# An antibody Fv against a CsbD-like protein

The target was a CsbD-like domain-containing protein from Chloroflexota, possibly a single domain of it.

Target sequence: MDPTKDILQGKWPELKGQVQQKWGKLTDEDIARLSGKAEEFANLLQQRYRYGRVEADMEIRNWLRHPGKERAKA

Starting Fv, numbered sequentially along each chain: VH: QVQLQQSDAELVKPGASVKISCKASGYTFTYNWMHWAKQKPEQGLEWIGYIYVASGEIKYNEKFKGKATLTADKSSSTAYMQLNSLTSEDSAVYFCKRVYFEHWGQGTTLTVSS VL: DIQMTQSPASLSVSVGETVTITCRASENIDGILAWYQQKQGKSPQLLVYAASELEDGVPSRFSGSGSGTQYSLKINSLQSEDFGSYYCQHQDPYSQTFGGGTRLEIK

Folding the sequences together gives this model.
């Protein structure tokens, strides 16, 4: 069971507006193309931040786990 | 590409202090955590603590409070760990690492010998 | 601090057997747990992240499971190359605690 994928998909409309606070390199166009699927988001982070696959997956999971504690990624 | 380059091995006497450095490159040092870990010969890994470089926020594993002191220098992109009051129990390889496994320093071997 | 209690500390088994290594966290870690294999004289190698996600290139005989405070690594049909040490780790930016390790020896 992967609750991260369920949380991201279920709350995407409200989370969508918070993404750029952490990941400022993501453009409005980047965000608009995301549907709340964890795989899409991880792929975009790999592309824009040159994250490895594990790093991208874990950044999303930790972001969802620590609301209000996230730090900007420039 | 991300690199974490640690300072050379140290041989020291009991009671001394050492300062291990970890120079970072290939990513935005300021907006990331730096973690430190210890591995005694033929033994397991222990988490020591972190510094979040931008704010200077530090957290220690309780086992290492008073033993380790973490600092960072934004201008040189270098994190430091000072170990105090050394005993033979402090002989180990020490690693700096980012949060996830892909990015570890090469390790710094510390030998405390009477 | 979150403590990770790993068991057993060591295990001696034959090729072909199935082994299970367990890791207990002192509080809920929401599946933010990794498993490593470390061969003598080598760097640790990631087997599983996020409790159950198998790293690319890791044989399917390895599997991770668990939630909350209880996690397991299972090795089915043990091969001779599987000997070494195994560690769990809570892999959170605020807490990176390791389990004590399990030495797996092949008879």
């Amino acid at each position: 069971m992967d609750p991260t994928k369920d949380i991201l998909q279920g709350k995407w409309p409200e989370l969508k507006g918070q993404v750029q606070q952490k990941w400022g390199k993501l453009t409005d166009e980047d965000i608009a193309r995301l549907s709340g699927k964890a795989e899409e988001f991880a792929n975009l982070l790999q592309q824009r931040y040159r994250y490895g696959r594990v790093e991208a997956d874990m950044e999303i999971r930790n972001w969802l786990r620590h609301p209000g504690k996230e730090r900007a990624k420039a | 590409q991300v690199q974490l380059q640690q300072s050379d091995a140290e041989l020291v006497k009991p009671g001394a202090s050492v300062k291990i450095s970890c120079k970072a490159s290939g990513y935005t040092f300021t907006y990331n955590w730096m973690h430190w870990a210890k591995q005694k010969p033929e033994q397991g890994l222990e988490w020591i603590g972190y510094i979040y470089v931008a704010s200077g926020e530090i957290k220690y594993n309780e086992k290492f409070k008073g033993k380790a002191t973490l600092t960072a220098d934004k201008s040189s992109s270098t994190a430091y760990m000072q170990l105090n009051s050394l005993t033979s129990e402090d002989s180990a390889v020490y690693f700096c690492k980012r949060v996830y496994f892909e990015h570890w320093g090469q390790g710094t071997t510390l030998t405390v010998s009477s | 601090d979150i403590q990770m209690t790993q068991s057993p500390a060591s295990l001696s088994v034959s090729v072909g057997e199935t082994v299970t290594i367990t890791c207990r966290a002192s509080e809920n870690i929401d599946g933010i747990l990794a498993w490593y294999q470390q061969k003598q004289g080598k760097s640790p190698q990631l087997l599983v992240y996020a409790a159950s996600e198998l790293e690319d290139g890791v044989p399917s005989r390895f599997s991770g499971s668990g939630s909350g405070t209880q996690y397991s690594l299972k090795i089915n049909s043990l091969q001779s190359e599987d000997f070494g040490s195994y560690y769990c780790q809570h892999q959170d930016p605020y807490s990176q605690t390791f389990g004590g390790g399990t030495r797996l020896e092949i008879k």

All structures here were computed, and every outcome reflects a predicted interface score, not a measured affinity.

## CDR-H3 and the target helix

The first round made the substitution VH Y100→F. The tyrosine lay against target E55, M58 and E59 and hydrogen-bonded to E59 and N62. The variant scored below the starting design, which remained the reference, the best design so far. It could not be placed on the target with confidence. Phenylalanine keeps the ring but lacks the hydroxyl, so the loss of hydrogen bonding was the likely cost.

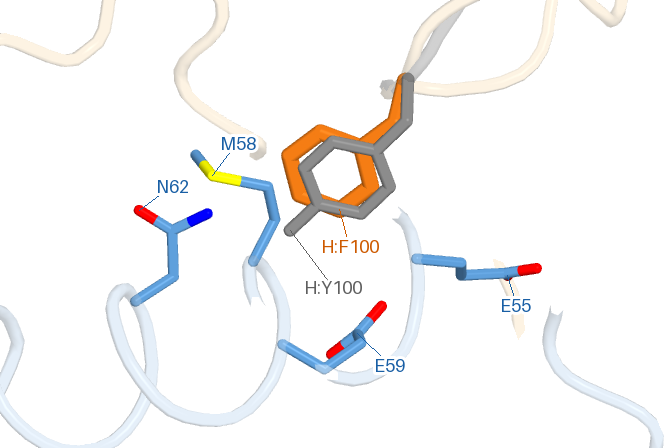
VH Y100→F beside target E55, M58, E59 and N62, with the old side chain gray, the new one orange and target residues blue. Throughout, dashed lines are the polar contacts of just the one model drawn; a bond that most other predictions lack is treated as absent in the text.

Round 2 replaced the same tyrosine, with the same partners, by VH Y100→W. Computed binding went up, and this design became the reference. Tryptophan covered target E55, M58, E59 and N62 and kept a hydrogen bond to E59, probably benefiting from a broader ring that still carries a donor. Elsewhere, VH W33 reached target K73, VH F101 reached M58 and VH E102 reached V54. VH Y31 lost its contact with target A74, and VL D92 its hydrogen bond to H66.

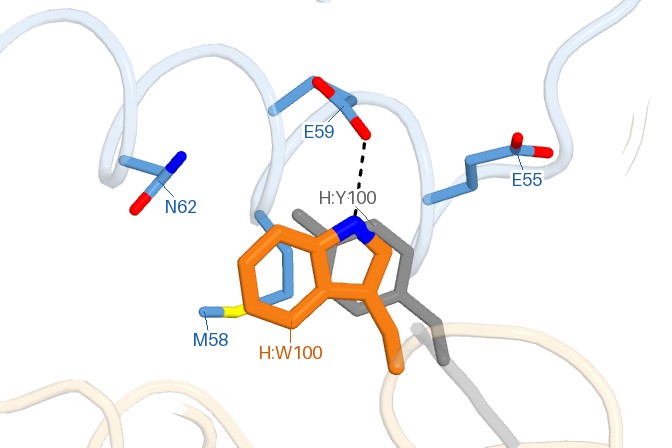
VH Y100→W with target E55, M58, E59 and N62.

## CDR-L3 and the VL framework

Round 3 tested VL Y94→L. This tyrosine had touched target H66 and K69 in the starting design but had no consistent partner in the reference. The leucine variant was inferior by the score and was dropped. Its binding mode was uncertain, and the contacts did not explain the decline.

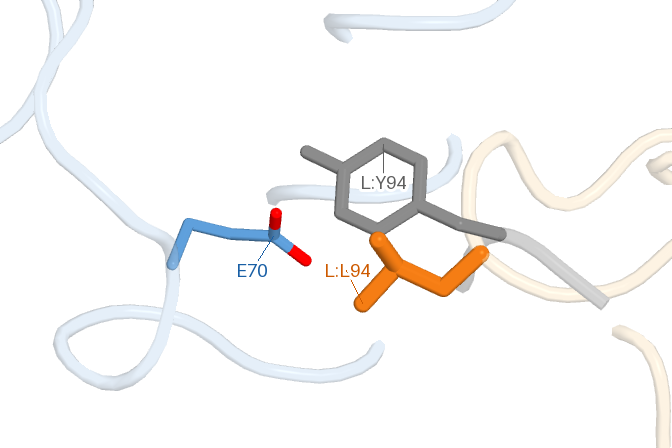
VL Y94→L, overlaid on the reference pose, with target E70.

VL Y49→R, in round 4, changed a framework tyrosine that rested on target R53, V54, D57 and M58 and hydrogen-bonded to R53 and D57. It was predicted to weaken binding greatly and was not kept. No reliable pose emerged. Although arginine could in principle pair with target D57, it would bring a positive charge near R53 and remove the ring that covered V54 and M58.

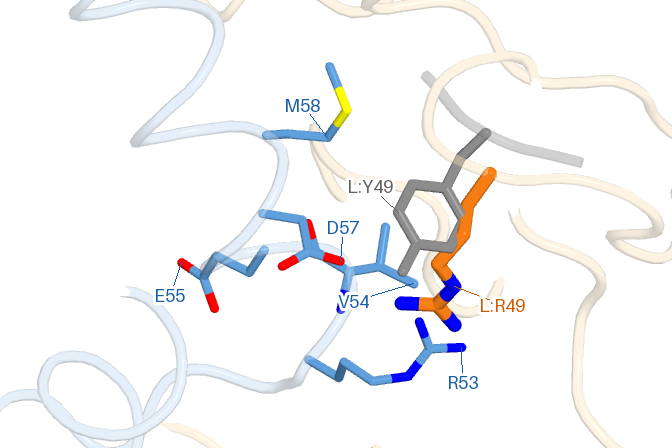
VL Y49→R, overlaid on the reference pose, with target R53, V54, E55, D57 and M58.

## The VH loops

Round 5 made VH F101→I, at a CDR-H3 residue in contact with target M58. Computed binding fell steeply, so phenylalanine stayed. The variant had no dependable pose. Both residues are hydrophobic, which suggests that shape mattered: a short, branched side chain may neither meet the methionine nor support the loop as a flat ring does.

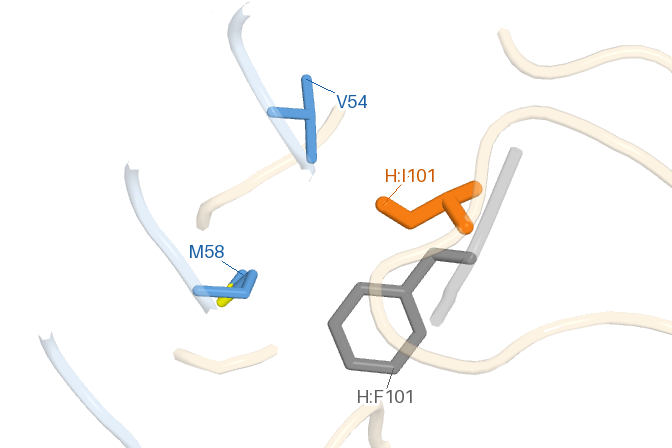
VH F101→I with target V54 and M58.

In round 6, VH Y50→H altered a CDR-H2 residue with no regular target contact. The score was about the same, and the reference stood. Histidine found no steady partner either, while VH W33 lost its contact with target K73. That contact apparently contributed little.

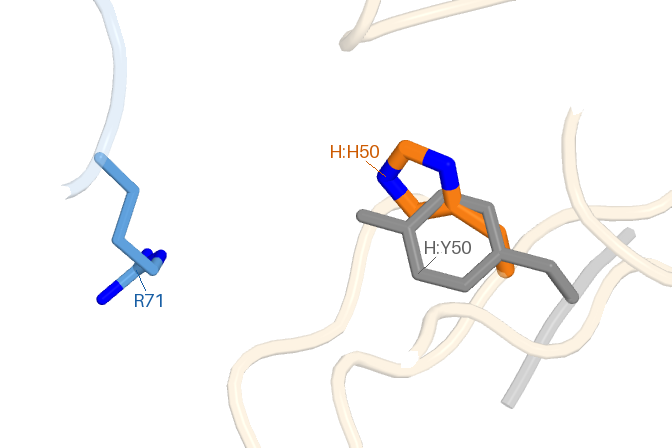
VH Y50→H with target R71.

## CDR-L1, CDR-H1 and CDR-H2

Round 7 brought VL I32→F, where the CDR-L1 isoleucine leaned on target M58 and R65. This design scored above the reference and replaced it. Phenylalanine spanned target M58, R61, N62 and R65. An aromatic face can lie against both methionine and arginine, and the wider coverage of the helix probably accounted for the gain. VH Y31 also regained target A74, while contacts between VH W33 and target K73 and between VL Y49 and target R53 disappeared.

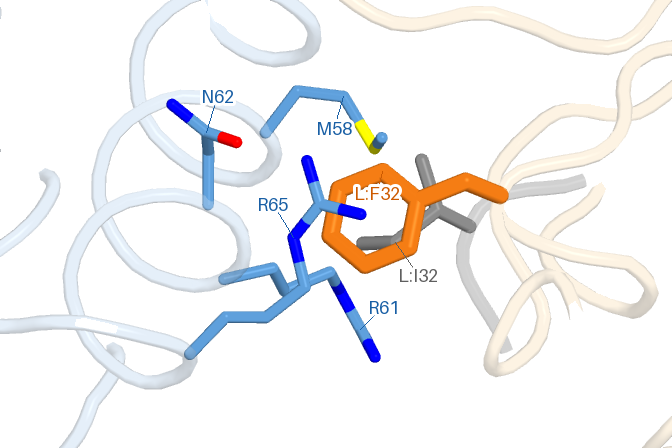
VL I32→F with target M58, R61, N62 and R65.

The substitution in round 8 was VH N32→Y, at a CDR-H1 asparagine hydrogen-bonded to target K73. The variant was far inferior by the score and was set aside. With no trustworthy pose, the cause could only be inferred: tyrosine may have been too long for the space, besides giving up the asparagine's hydrogen bond.

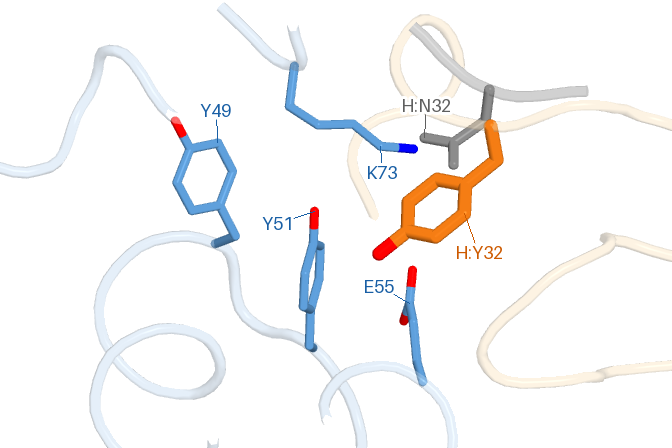
VH N32→Y, overlaid on the reference pose, with target Y49, Y51, E55 and K73.

Round 9 tried VH S55→R in CDR-H2, where serine only grazed target R71. Computed binding went down, and serine was retained. The new arginine pressed against target R71, bringing two positive charges close together. Their repulsion probably outweighed the added contact.

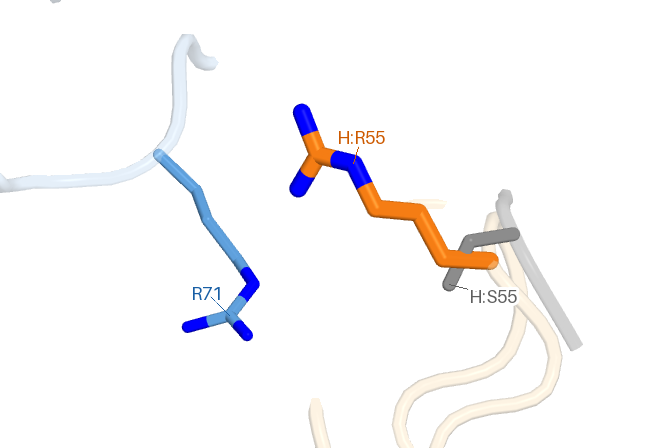
VH S55→R with target R71.

VL D30→F followed in round 10. The aspartate had formed a salt bridge with target R65 in the starting design but only brushed it in the reference. The variant scored far below the reference and was discarded, with its placement unresolved. Charge attraction can act without tight contact, so the aspartate may have mattered more than its light touch implied. A bulky ring could also have disturbed CDR-L1.

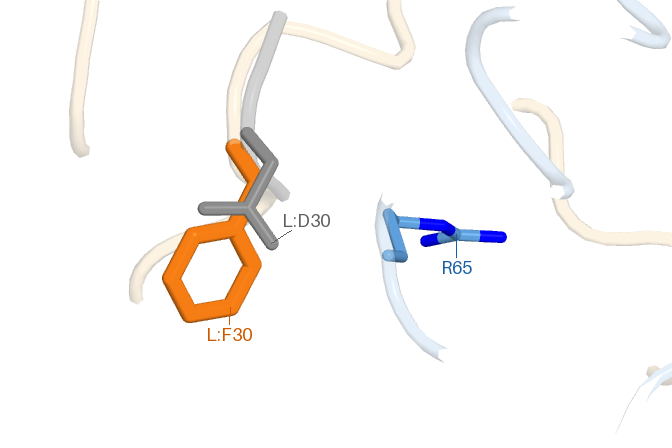
VL D30→F, overlaid on the reference pose, with target R65.

## Around target V54

Round 11 made VL Y49→L. At this stage the tyrosine covered target V54, D57 and M58 and hydrogen-bonded to D57. A large weakening of binding was predicted, and the reference was unchanged. The model could not settle on a pose. Leucine brought no charge, so the simplest reading of both this and the arginine result was that the site needed tyrosine's ring, its hydroxyl or both.

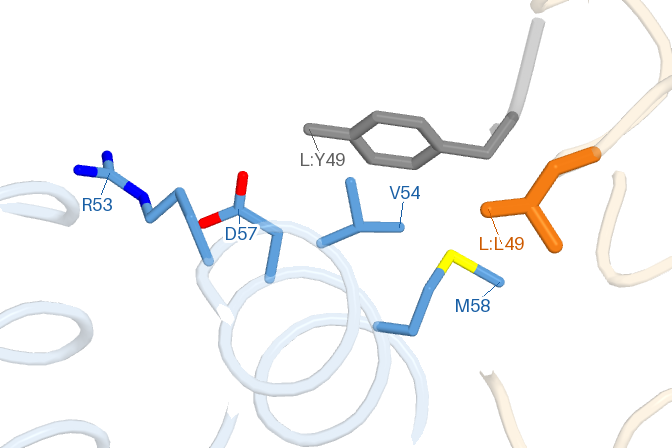
VL Y49→L with target R53, V54, D57 and M58.

Round 12 combined VH E102→N + VL Y49→V. The glutamate made only glancing contact with target V54, while the tyrosine still engaged V54, D57 and M58. Computed binding dropped sharply, and neither substitution was kept. The pose was again uncertain. Losing the tyrosine would fit the earlier results at that position, but the effects of the two changes could not be separated.

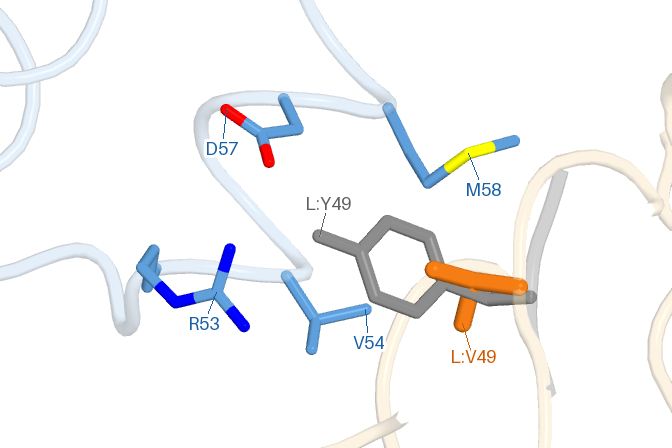
VL Y49→V from the paired substitution, overlaid on the reference pose, with target R53, V54, D57 and M58.

In round 13 came VL E55→L, in CDR-L2. The glutamate's initial salt bridge with target R53 was absent from the reference, where it merely skimmed V54. The leucine design was superior by the score and became the reference. Leucine touched target V54 just as lightly, so the contacts offered no clear explanation. Removing an unpaired charge beside a hydrophobic residue may have eased the cost of shedding water.

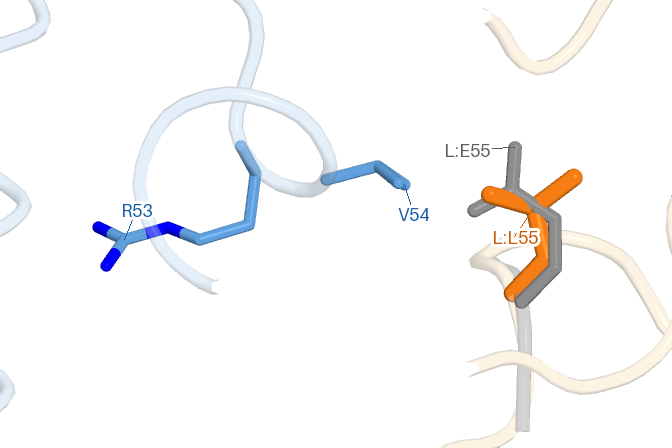
VL E55→L with target R53 and V54.

## Loop positions around the helix

Round 14 tested VH V99→K, at a CDR-H3 valine with no lasting target contact. Computed binding was essentially unchanged, and valine stayed. Lysine formed a salt bridge with target E59, but VH W33 and Y52 came away from target R71, and VH Y31 lost a backbone hydrogen bond to K73. The gain on the helix may have been cancelled by these losses on the target's tail.

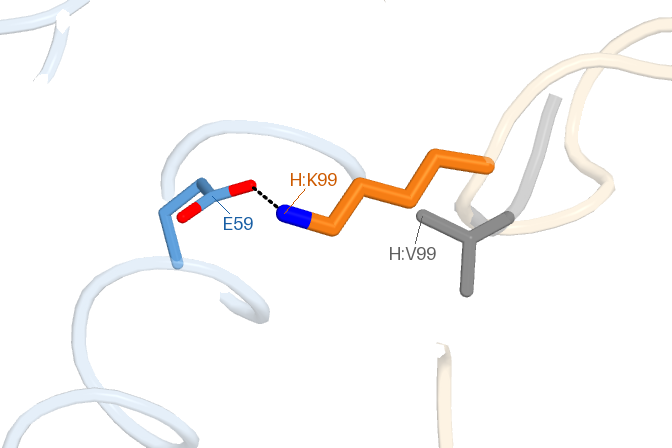
VH V99→K with target E59.

Round 15 paired VH N32→H + VL Q91→G. By then the asparagine lightly touched target E55 and K73, and the CDR-L3 glutamine had no steady partner. The pair was predicted to strengthen binding, and both substitutions entered the reference. Histidine only brushed target E55 and glycine made no regular contact, but VH F101 regained a contact with target M58 that had lapsed. A small rearrangement of the loops was a possible cause, though neither substitution could be credited alone.

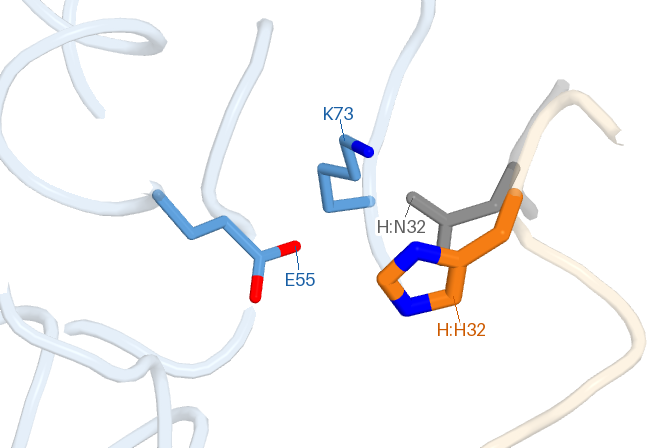
VH N32→H from the paired substitution, with target E55 and K73.

Round 16 made VL L55→I, where leucine sat at the edge of target V54. The variant scored about level with the reference, so leucine was retained. Isoleucine made the same faint contact, suggesting that the exact shape of a nonpolar side chain mattered little here.

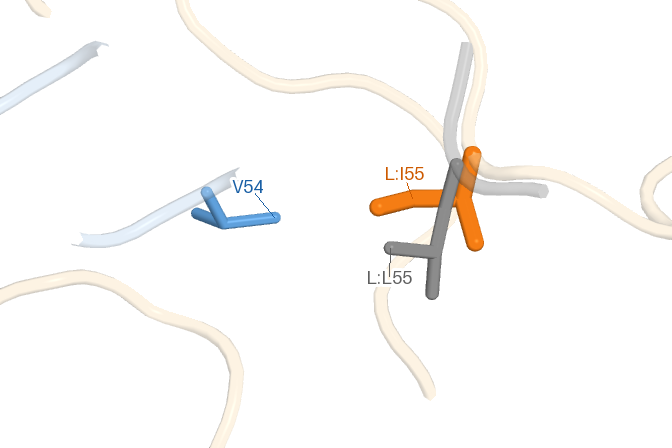
VL L55→I with target V54.

## The interface as a whole

The best design was the reference from round 15, carrying VH N32→H + VH Y100→W + VL I32→F + VL E55→L + VL Q91→G. It scored far above the starting design, and its interface was predicted with confidence.

Final Fv: VH: QVQLQQSDAELVKPGASVKISCKASGYTFTYHWMHWAKQKPEQGLEWIGYIYVASGEIKYNEKFKGKATLTADKSSSTAYMQLNSLTSEDSAVYFCKRVWFEHWGQGTTLTVSS VL: DIQMTQSPASLSVSVGETVTITCRASENIDGFLAWYQQKQGKSPQLLVYAASELLDGVPSRFSGSGSGTQYSLKINSLQSEDFGSYYCQHGDPYSQTFGGGTRLEIK

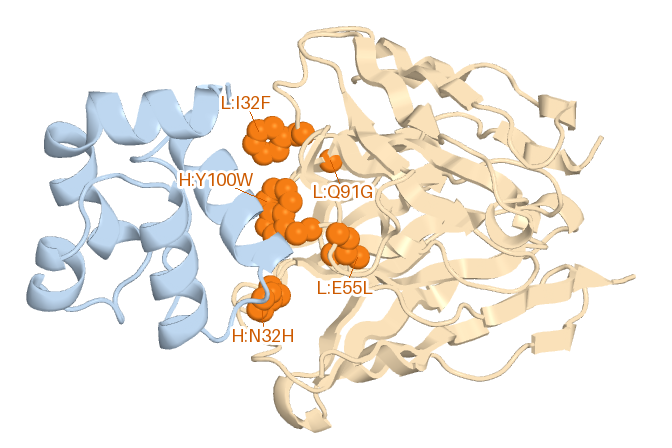
The final complex, with the target pale blue, the binder pale orange and side chains that differ from the start as orange spheres.

The predictions favored aromatic side chains gathered around target M58 and its neighbours on the helix. VH 100 did best with tryptophan, combining a broad ring with a hydrogen bond to target E59. VL 32 and VH 101 both preferred phenylalanine to isoleucine. VL 49 favored tyrosine, which covered target V54 and M58 while hydrogen-bonding to D57. Nearby, VL 55 did better with leucine than with glutamate, and isoleucine served about as well.

Complementary charges surrounded this core in the final model: VH R98 paired with target E55, VL D30 and D92 with R65, and VL E53 with R61, although it also lay near the like-charged target D2. On the target's tail, VH E57 paired with R71 while VH W33 and Y52 lay against it, and VH Y31 met K73 and A74. Of these binder residues, only VL D30 was varied.

The predictions argued against removing the core rings or the donor at VH 100, placing a positive charge beside target R71, putting tyrosine at VH 32 or phenylalanine at VL 30, and replacing VL Y94 with leucine. They favored fuller aromatic coverage of the helix, with the surrounding charge pairs and tail contacts preserved.